# Mutating a minibinder against a wheat glutaredoxin-domain protein

The surface this binder covered is mostly helical, with a hydrophobic middle, charged and polar side chains around the rim, and loops along one edge. It belongs to a glutaredoxin domain-containing protein from Triticum (wheat), and the sequence used may be a single domain.

Target: MARLVSSSLVRGLVRSCRAPSTAENPVIIFMKGYPEAPRCGFSALAVKVLQQYGVSITARDILTNMKLKESVKAYSNWPTFPQIFINGEFVGGSDIILSMHQKGELKGLLGDSAQKGEQDSAQ

Starting minibinder, 68 residues: QEEFMAFLRRGFPDPDRLGAAFLEVVQYLERRLGPEAAIPILIQIHDRVMREYRAYRARAEAEEAANQ

Backbone model:
Amino acid sequence: MARLVSSSLVRGLVRSCRAPSTAENPVIIFMKGYPEAPRCGFSALAVKVLQQYGVSITARDILTNMKLKESVKAYSNWPTFPQIFINGEFVGGSDIILSMHQKGELKGLLGDSAQKGEQDSAQ
Amino acid sequence: QEEFMAFLRRGFPDPDRLGAAFLEVVQYLERRLGPEAAIPILIQIHDRVMREYRAYRARAEAEEAANQ
């Protein structure tokens, strides 16, 4: 029911991450600010961790677009930001992404797009 | 880090102020240590902050219930 009222804009954005012909951007993050000028530490850390995997990331700033902010919350049924979608599926916020990174689960989720994986064990 | 945790213990800020304060920590450690060394430390701080916030919220709710 909620997804019938939810923004087709968000659905279109996350679907572009799923299609094999557009899989060059497997990750979309809705965040406060953007990667080069974040406005929140939780958004900043989440995107920095994702960047370590060498994947293309689509980042959308929700602070400058209230319609997008509300649409993403309704689509994911998640009240806070950042919100991370991988291969078109909602994964979670910063705490979930960081936990998966620590457990080595993010590389598998990112699939063929993740060439490096996590760096904590490289030493 | 110790200074940041001491700041939180004086009075837990609302979520927006918490995010802004954590951003300063993120930027400070990245500048001091470089991104590769900073990220594992920042994840530990993030986990500690979330635990402290949840504990703070639980105490605040209990105090509100008791203050009648």
């Amino acid at each position: 029911m909620a997804r019938l009222v939810s923004s087709s804009l968000v659905r279109g954005l996350v679907r572009s991450c799923r299609a094999p012909s557009t899989a060059e951007n497997p990750v979309i993050i809705f965040m406060k600010g953007y990667p080069e000028a974040p406005r929140c530490g939780f958004s900043a850390l989440a995107v920095k961790v994702l960047q370590q995997y060498g994947v293309s990331i689509t980042a959308r700033d929700i602070l400058t677009n209230m319609k997008l902010k509300e649409s993403v919350k309704a689509y994911s049924n998640w009240p806070t930001f950042p919100q991370i979608f991988i291969n078109g599926e909602f994964v979670g916020g910063s705490d979930i992404i960081l936990s998966m990174h620590q457990k080595g689960e993010l590389k598998g989720l990112l699939g063929d797009s993740a060439q490096k994986g996590e760096q904590d064990s490289a030493q | 880090q110790e200074e940041f945790m001491a700041f939180l213990r004086r009075g837990f800020p609302d979520p927006d102020r918490l995010g802004a304060a954590f951003l300063e920590v993120v930027q400070y450690l990245e500048r001091r240590l470089g991104p590769e060394a900073a990220i594992p430390i920042l994840i530990q701080i993030h986990d500690r902050v979330m635990r402290e916030y949840r504990a703070y919220r639980a105490r605040a709710e209990a105090e509100e219930a008791a203050n009648q």

On the target, Phe42, Leu45, Val49 and Leu98 formed the greasy middle, bordered by Lys48, Gln52, Ser94, Asp95 and Gln102. Lys32 and the stretch from Pro38 to Cys40 lay in the loops. The binder met this patch with its second and third helices.

Every structure and every effect on binding described here was computed, not measured. At each step a script mutated the template, meaning the best design so far, and the variant was compared with it. Mutations always refer to the binder.

## Step 1: Leu18Gly and Glu36Phe

Against the target, the Leu18Gly and Glu36Phe variant was predicted to perform on par with the template, which stayed. In helix 2, Leu18 had rested on the target's Phe42, which glycine only grazed. In helix 3, Glu36 had brushed the target's Gln52, while phenylalanine found no lasting partner. Neither original contact seemed essential.

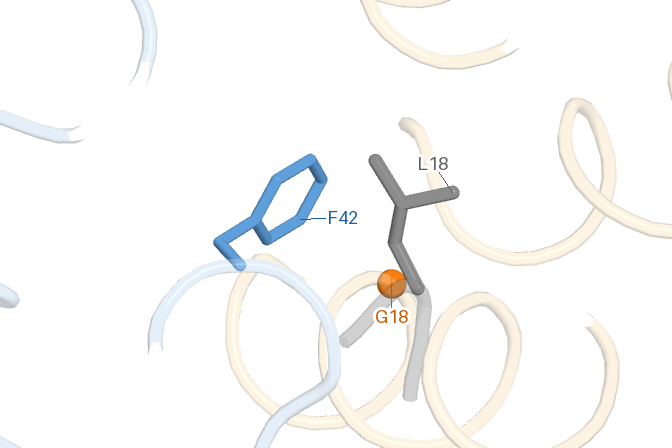
Leu18Gly beside the target's Phe42, with the old side chain in gray, the new in orange and target residues in blue. Throughout, dashed lines are the polar contacts of just the one model drawn; the discussion ignores those that don't recur across predictions.

## Step 2: Glu64Arg

The Glu64Arg variant was compared with the template, and its computed binding was equivalent. Neither side chain at this site, late in helix 3, held on to the target, which probably explains why reversing the charge mattered so little. It was not kept.

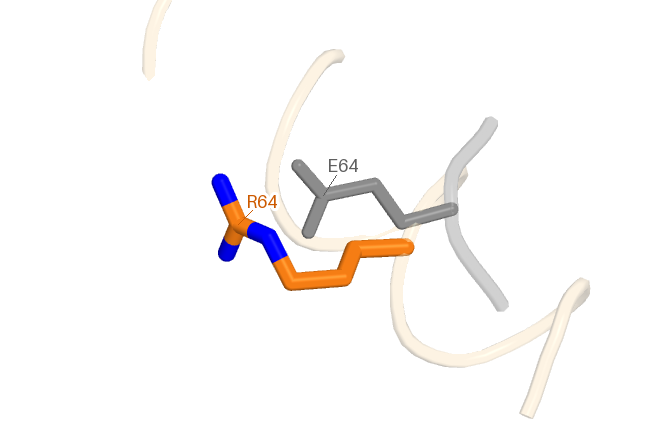
Glu64Arg, with the old binder laid onto the new pose and no target residue close enough to draw.

## Step 3: Ile39Phe and Leu42Lys

When Ile39Phe and Leu42Lys were introduced into helix 3, the modelled complex was far weaker, and both were dropped. Phenylalanine kept isoleucine's contacts with the target's Lys48 and Gln52 and added Val49. Lysine, like leucine, lay against the target's Leu45, but it brought a positive charge near Lys48, which lost its packing with the binder's Val26 and Glu30. Repulsion is a plausible cause, though the bulkier ring may have contributed.

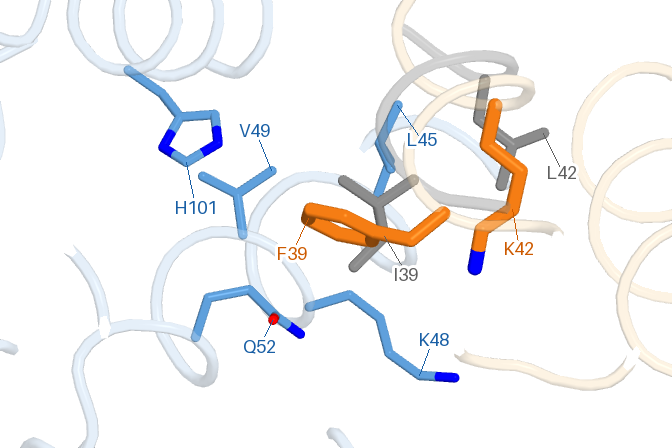
Ile39Phe and Leu42Lys near the target's Leu45, Lys48, Val49, Gln52 and His101.

## Step 4: His46Arg

His46Arg was predicted to perform about as well as the template and was set aside. From helix 3, both residues packed against the target's Phe42, Leu45, Asp95 and Leu98 and hydrogen-bonded to Ser94. Arginine added a salt bridge to Asp95, but the binder's Arg54 lost its own, so one ion pair apparently just replaced another.

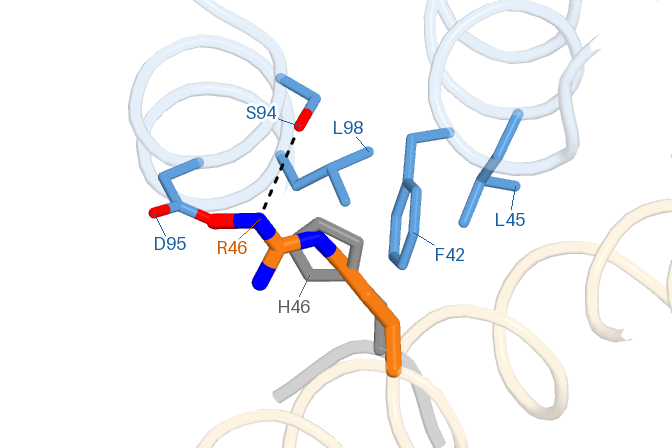
His46Arg among the target's Phe42, Leu45, Ser94, Asp95 and Leu98.

## Step 5: Ile39His and His46Val

With Ile39His and His46Val, computed binding was again equivalent, leaving the template in place. His39 kept isoleucine's contact with the target's Lys48, reached Leu45 and hydrogen-bonded to Gln52. Val46 still touched the target's Phe42, Asp95 and Leu98, but gave up Leu45 and the hydrogen bond to Ser94. Gains and losses may have cancelled.

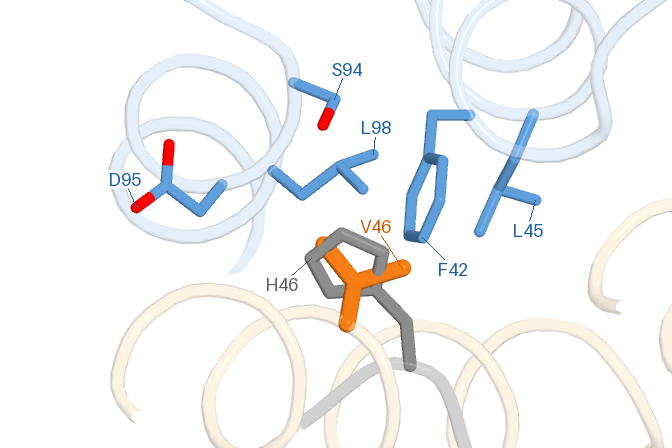
His46Val with the target's Phe42, Leu45, Ser94, Asp95 and Leu98.

## Step 6: Phe22Ser

Introducing Phe22Ser left the predicted strength of the complex about the same, and it was not adopted. The ring in helix 2 had covered the target's Gly41, Phe42 and Leu45. Serine lost Leu45 but hydrogen-bonded to the Gly41 backbone, perhaps compensating for the missing bulk. The salt bridge from the binder's Asp16 to the target's Lys32 also disappeared.

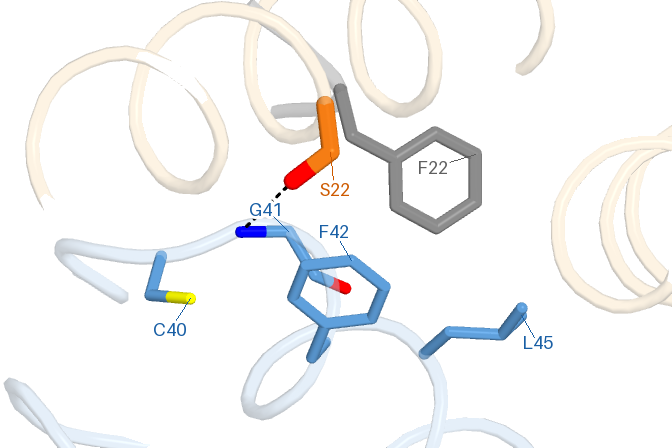
Phe22Ser facing the target's Cys40, Gly41, Phe42 and Leu45.

## Step 7: Leu42Met

The Leu42Met variant was predicted to match the template, so leucine stayed. Both side chains leaned on the target's Leu45, which the binder's Ile43 now touched as well. One medium-sized hydrophobic residue seemed able to stand in for another here.

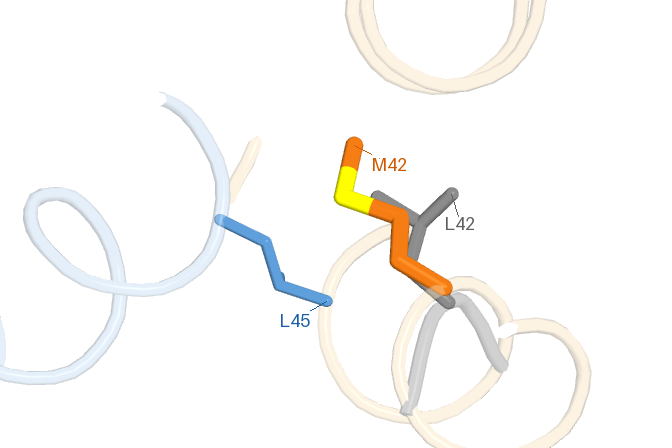
Leu42Met against the target's Leu45.

## Step 8: Gly19Glu and Glu30Asp

The variant with Gly19Glu and Glu30Asp, both in helix 2, was computed to bind better and became the template. Gly19 had offered only a backbone hydrogen bond to the target's Gly41. Glutamate kept that bond, packed against the target's Cys40 and Phe42, and took over the salt bridge to Lys32 from the binder's Asp16. Asp30, like Glu30, paired with the target's Lys48.

Elsewhere, the binder's Ile39 gained the target's Val49, while Leu18 slipped off Phe42 and Val26 off Lys48. The new contacts made Glu19 the likelier source of the gain, and glutamate generally suits a helix better than glycine, but this step could not separate the two mutations.

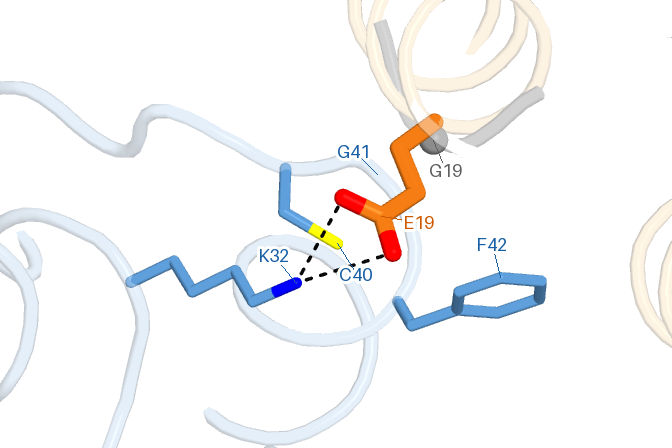
Gly19Glu with the target's Lys32, Cys40, Gly41 and Phe42.

## Step 9: Leu18Phe

When Leu18Phe was introduced, the modelled complex was tighter, and the mutation was carried forward. Leucine no longer had a stable contact in this template, whereas the larger ring reached the target's Phe42. That aromatic packing apparently outweighed the loss of contacts from the binder's His46 to the target's Leu45 and Ser94.

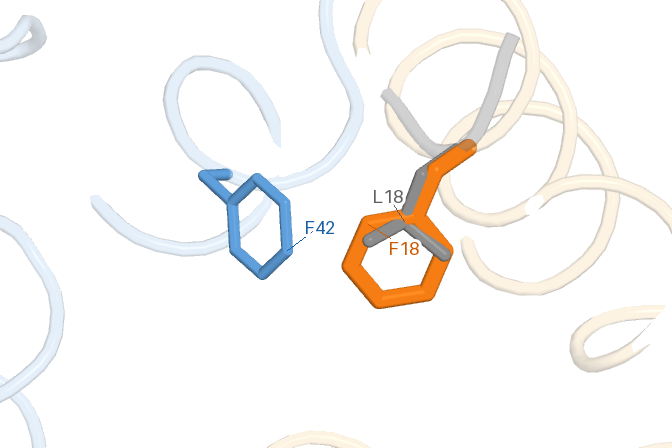
Leu18Phe next to the target's Phe42.

## Step 10: Pro15Glu and Arg57Met

Pro15Glu with Arg57Met was predicted to perform far worse than the template and was discarded. Proline had no lasting target contact, while Glu15 formed a salt bridge to the target's Lys32. Position 57 in helix 3 stayed clear of the target either way. The contacts did not explain the drop, though proline may have helped shape the start of helix 2.

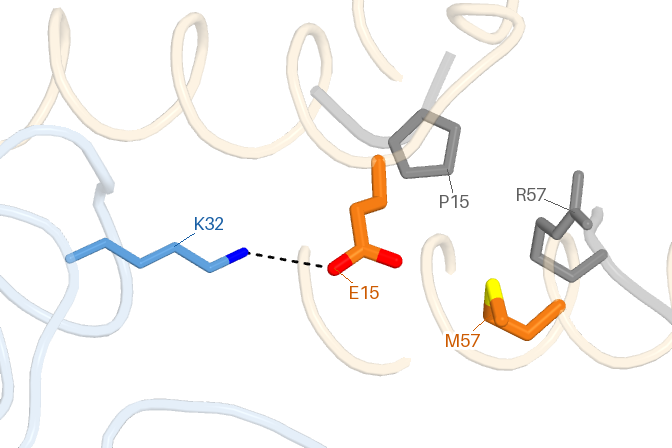
Pro15Glu and Arg57Met, with the target's Lys32.

## Step 11: Phe18Tyr and Ile39Tyr

Computed binding of the Phe18Tyr and Ile39Tyr variant was much worse, so neither was kept. Tyr18 still sat on the target's Phe42. Tyr39 retained the target's Lys48, Val49 and Gln52 and added a hydrogen bond to His101. However, the binder's Asp30 stopped packing against Lys48, and its Leu42 left Leu45. A large ring at 39 may have disturbed its neighbors, or the hydroxyl at 18 may have been unwelcome.

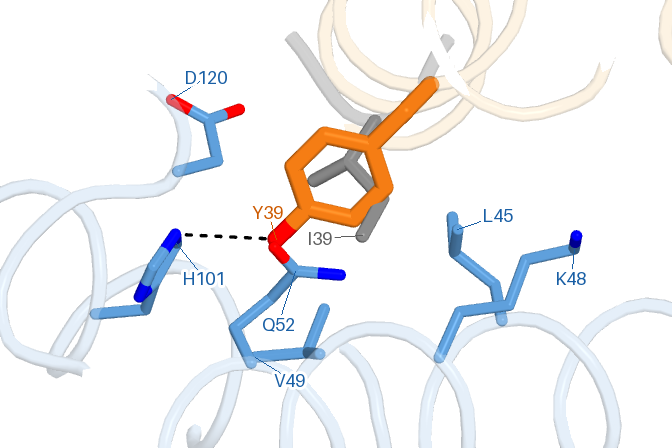
Ile39Tyr near the target's Leu45, Lys48, Val49, Gln52, His101 and Asp120.

## Step 12: Phe22Tyr and Ile39Met

With Phe22Tyr and Ile39Met, the predicted complex was far weaker, and the template stood. Tyr22 covered the target's Gly41, Phe42 and Leu45 just as phenylalanine had, and Met39 touched Lys48, Val49 and Gln52 just as isoleucine had. These unchanged contacts offered no explanation for the loss.

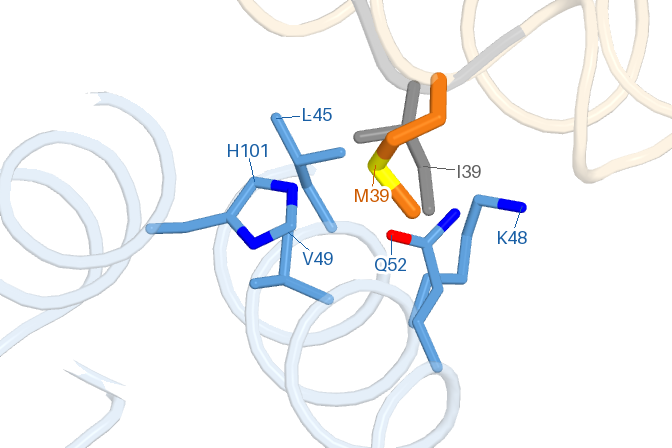
Ile39Met with the target's Leu45, Lys48, Val49, Gln52 and His101.

## Step 13: Ile39Met and Ile43His

The Ile39Met and Ile43His variant was predicted to perform worse than the template and went no further. This time Met39 traded the target's Gln52 for Leu45. One turn along helix 3, His43 kept isoleucine's contacts with the target's Leu98 and Gln102. Either methionine's flexibility or a polar ring against Leu98 could have been the cost.

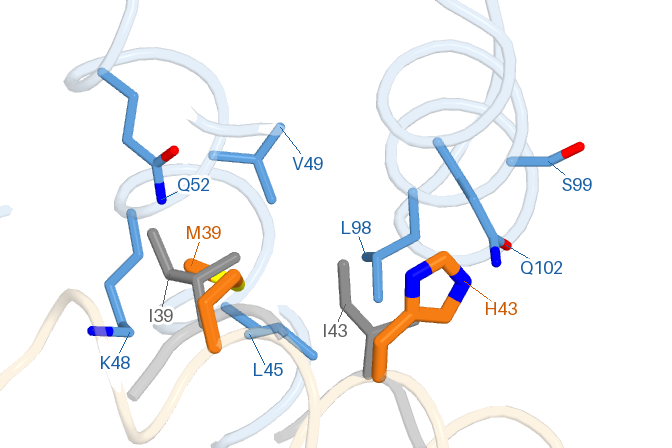
Ile39Met and Ile43His among the target's Leu45, Lys48, Val49, Gln52, Leu98 and Gln102.

## Step 14: Phe22Val and Ile43Val

Phe22Val with Ile43Val gave worse computed binding, and both were dropped. Each smaller side chain lost a leucine on the target: Val22 no longer reached Leu45, and Val43 no longer reached Leu98. Thinner hydrophobic packing was a likely cause. Serine had been tolerated at 22 in an earlier template, which hinted at position 43 without isolating it.

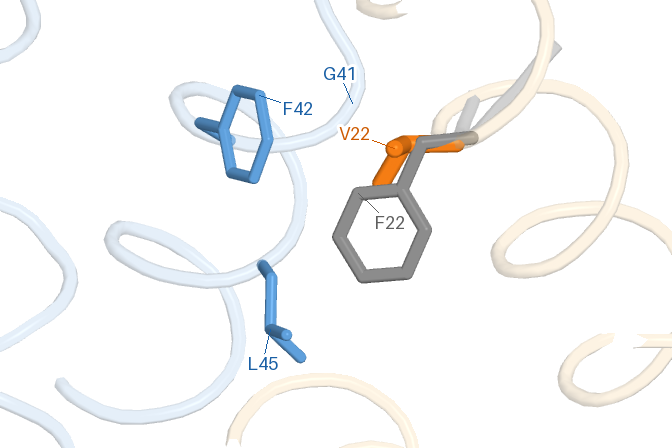
Phe22Val over the target's Gly41, Phe42 and Leu45.

## Step 15: Ala20Ser

When Ala20Ser was introduced, the modelled complex was about as tight as before, and alanine stayed. Despite sitting beside Glu19 in helix 2, neither residue engaged the target, so the hydroxyl presumably had little to offer.

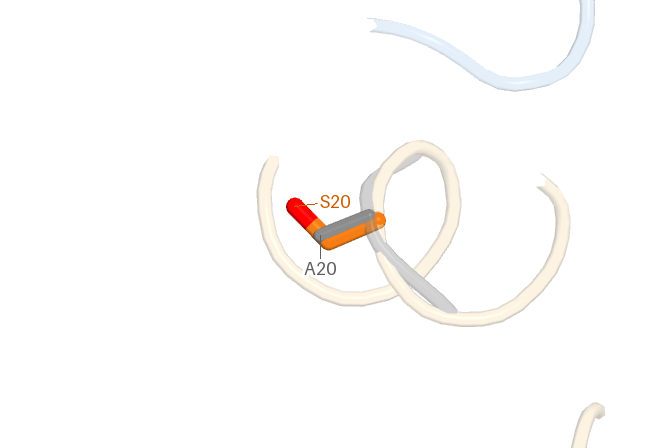
Ala20Ser, with no target residue near enough to show.

## Step 16: Asp30Glu and Ile39Leu

The Asp30Glu and Ile39Leu variant was predicted to fall short of the template and was rejected. Glu30 preserved both the packing and the salt bridge with the target's Lys48. Leu39 touched only the target's Gln52, losing Lys48 and Val49. That made leucine the likelier cause: it has the same atoms as isoleucine but branches farther from the backbone.

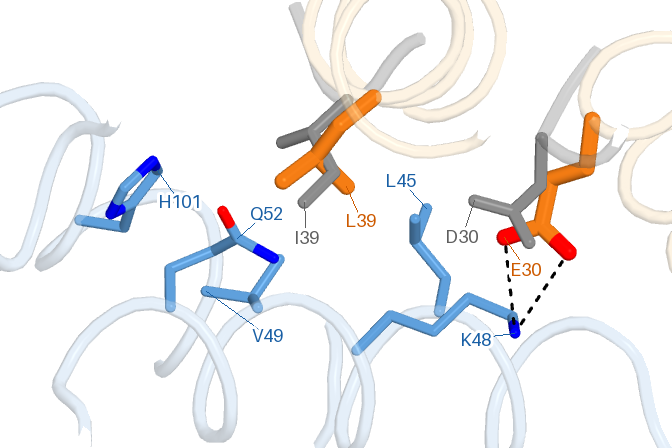
Ile39Leu and Asp30Glu near the target's Leu45, Lys48, Val49, Gln52 and His101.

## Step 17: Asp14Asn

Computed binding of the Asp14Asn variant was equivalent to that of the template, which remained. This loop position just before helix 2 made no persistent target contact with either residue, so its charge seemed to matter little.

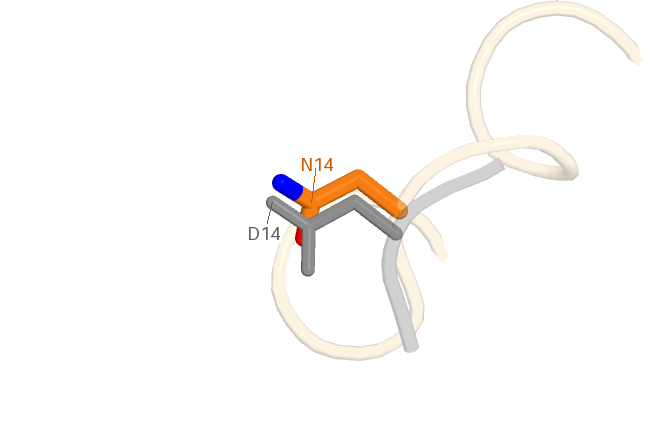
Asp14Asn, too far from the target for any of its residues to be drawn.

## Step 18: Ala38Ser

Introducing Ala38Ser made no real difference to the predicted complex, and it was not kept. Unlike its helix 3 neighbor Ile39, this position had no regular partner on the target, before or after.

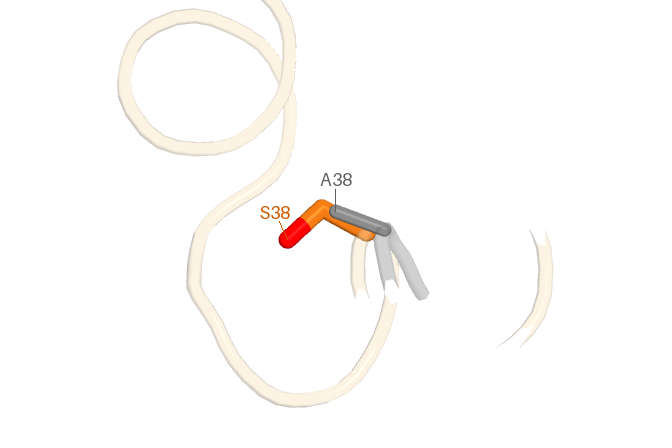
Ala38Ser, with no target residue within drawing range.

## Step 19: Arg10Lys and Asp30Glu

Arg10Lys with Asp30Glu was predicted to perform on par with the template, which was retained. Position 10 in helix 1 did not engage the target with either residue, and Glu30 paired with the target's Lys48 as aspartate had. The two acids thus looked interchangeable, strengthening the inference that Gly19Glu drove the gain in step 8 and Ile39Leu the loss in step 16.

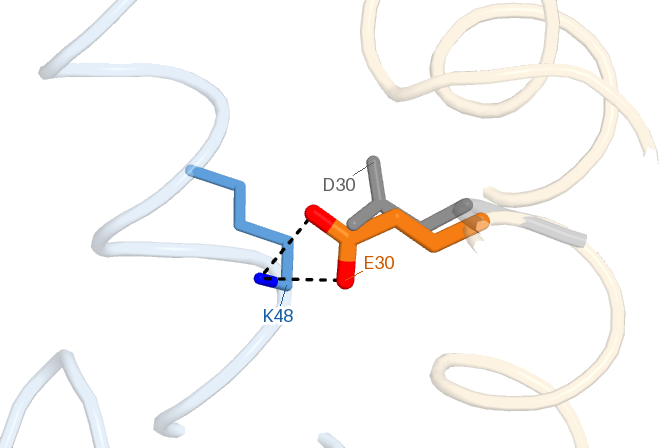
Asp30Glu beside the target's Lys48.

## The resulting design

The best design was the template from step 9, carrying Leu18Phe, Gly19Glu and Glu30Asp. It was predicted to bind far better than the starting design, and its interface was modelled with confidence.

Final sequence: QEEFMAFLRRGFPDPDRFEAAFLEVVQYLDRRLGPEAAIPILIQIHDRVMREYRAYRARAEAEEAANQ

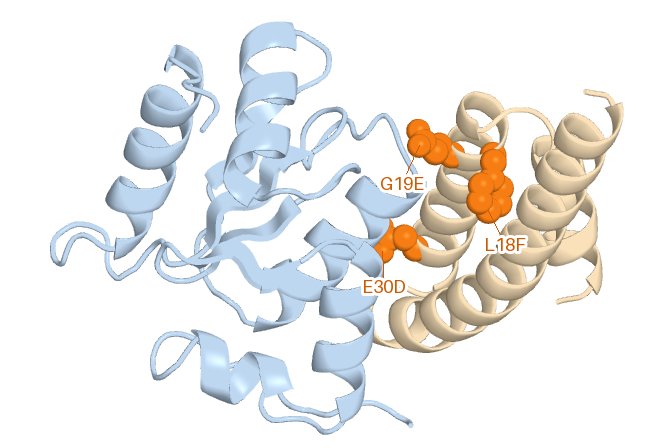
The final complex, with the target in pale blue, the binder in pale orange and side chains that differ from the start as orange spheres.

## What this target wants from a binder

The predictions favored surrounding the target's Phe42. Phenylalanine at binder position 18 was the only gain from a single mutation, and the binder's Glu19, Phe22, His46 and Met50 met the same ring in the final model. The binder's Leu23 covered the adjoining target stretch from Pro38 to Gly41.

They also favored an acid facing each of two target lysines: glutamate at 19 for Lys32, and either aspartate or glutamate at 30 for Lys48.

In helix 3, the favored arrangement was isoleucine at 39 against the target's Lys48, Val49 and Gln52, leucine or methionine at 42 against Leu45, and isoleucine at 43 against Leu98 and Gln102. Positions 22 and 46 were more forgiving, at least in the starting design, which accepted serine at 22 and arginine at 46.

The predictions argued for avoiding a positive charge at 42 near the target's Lys48, smaller or polar residues at 43, and replacements for Ile39, where only a histidine variant held level. Tyrosine at 18 or 22 and the Pro15Glu and Arg57Met pair also appeared only in much weaker models. All these warnings came from double mutants, so the individual blame remains uncertain.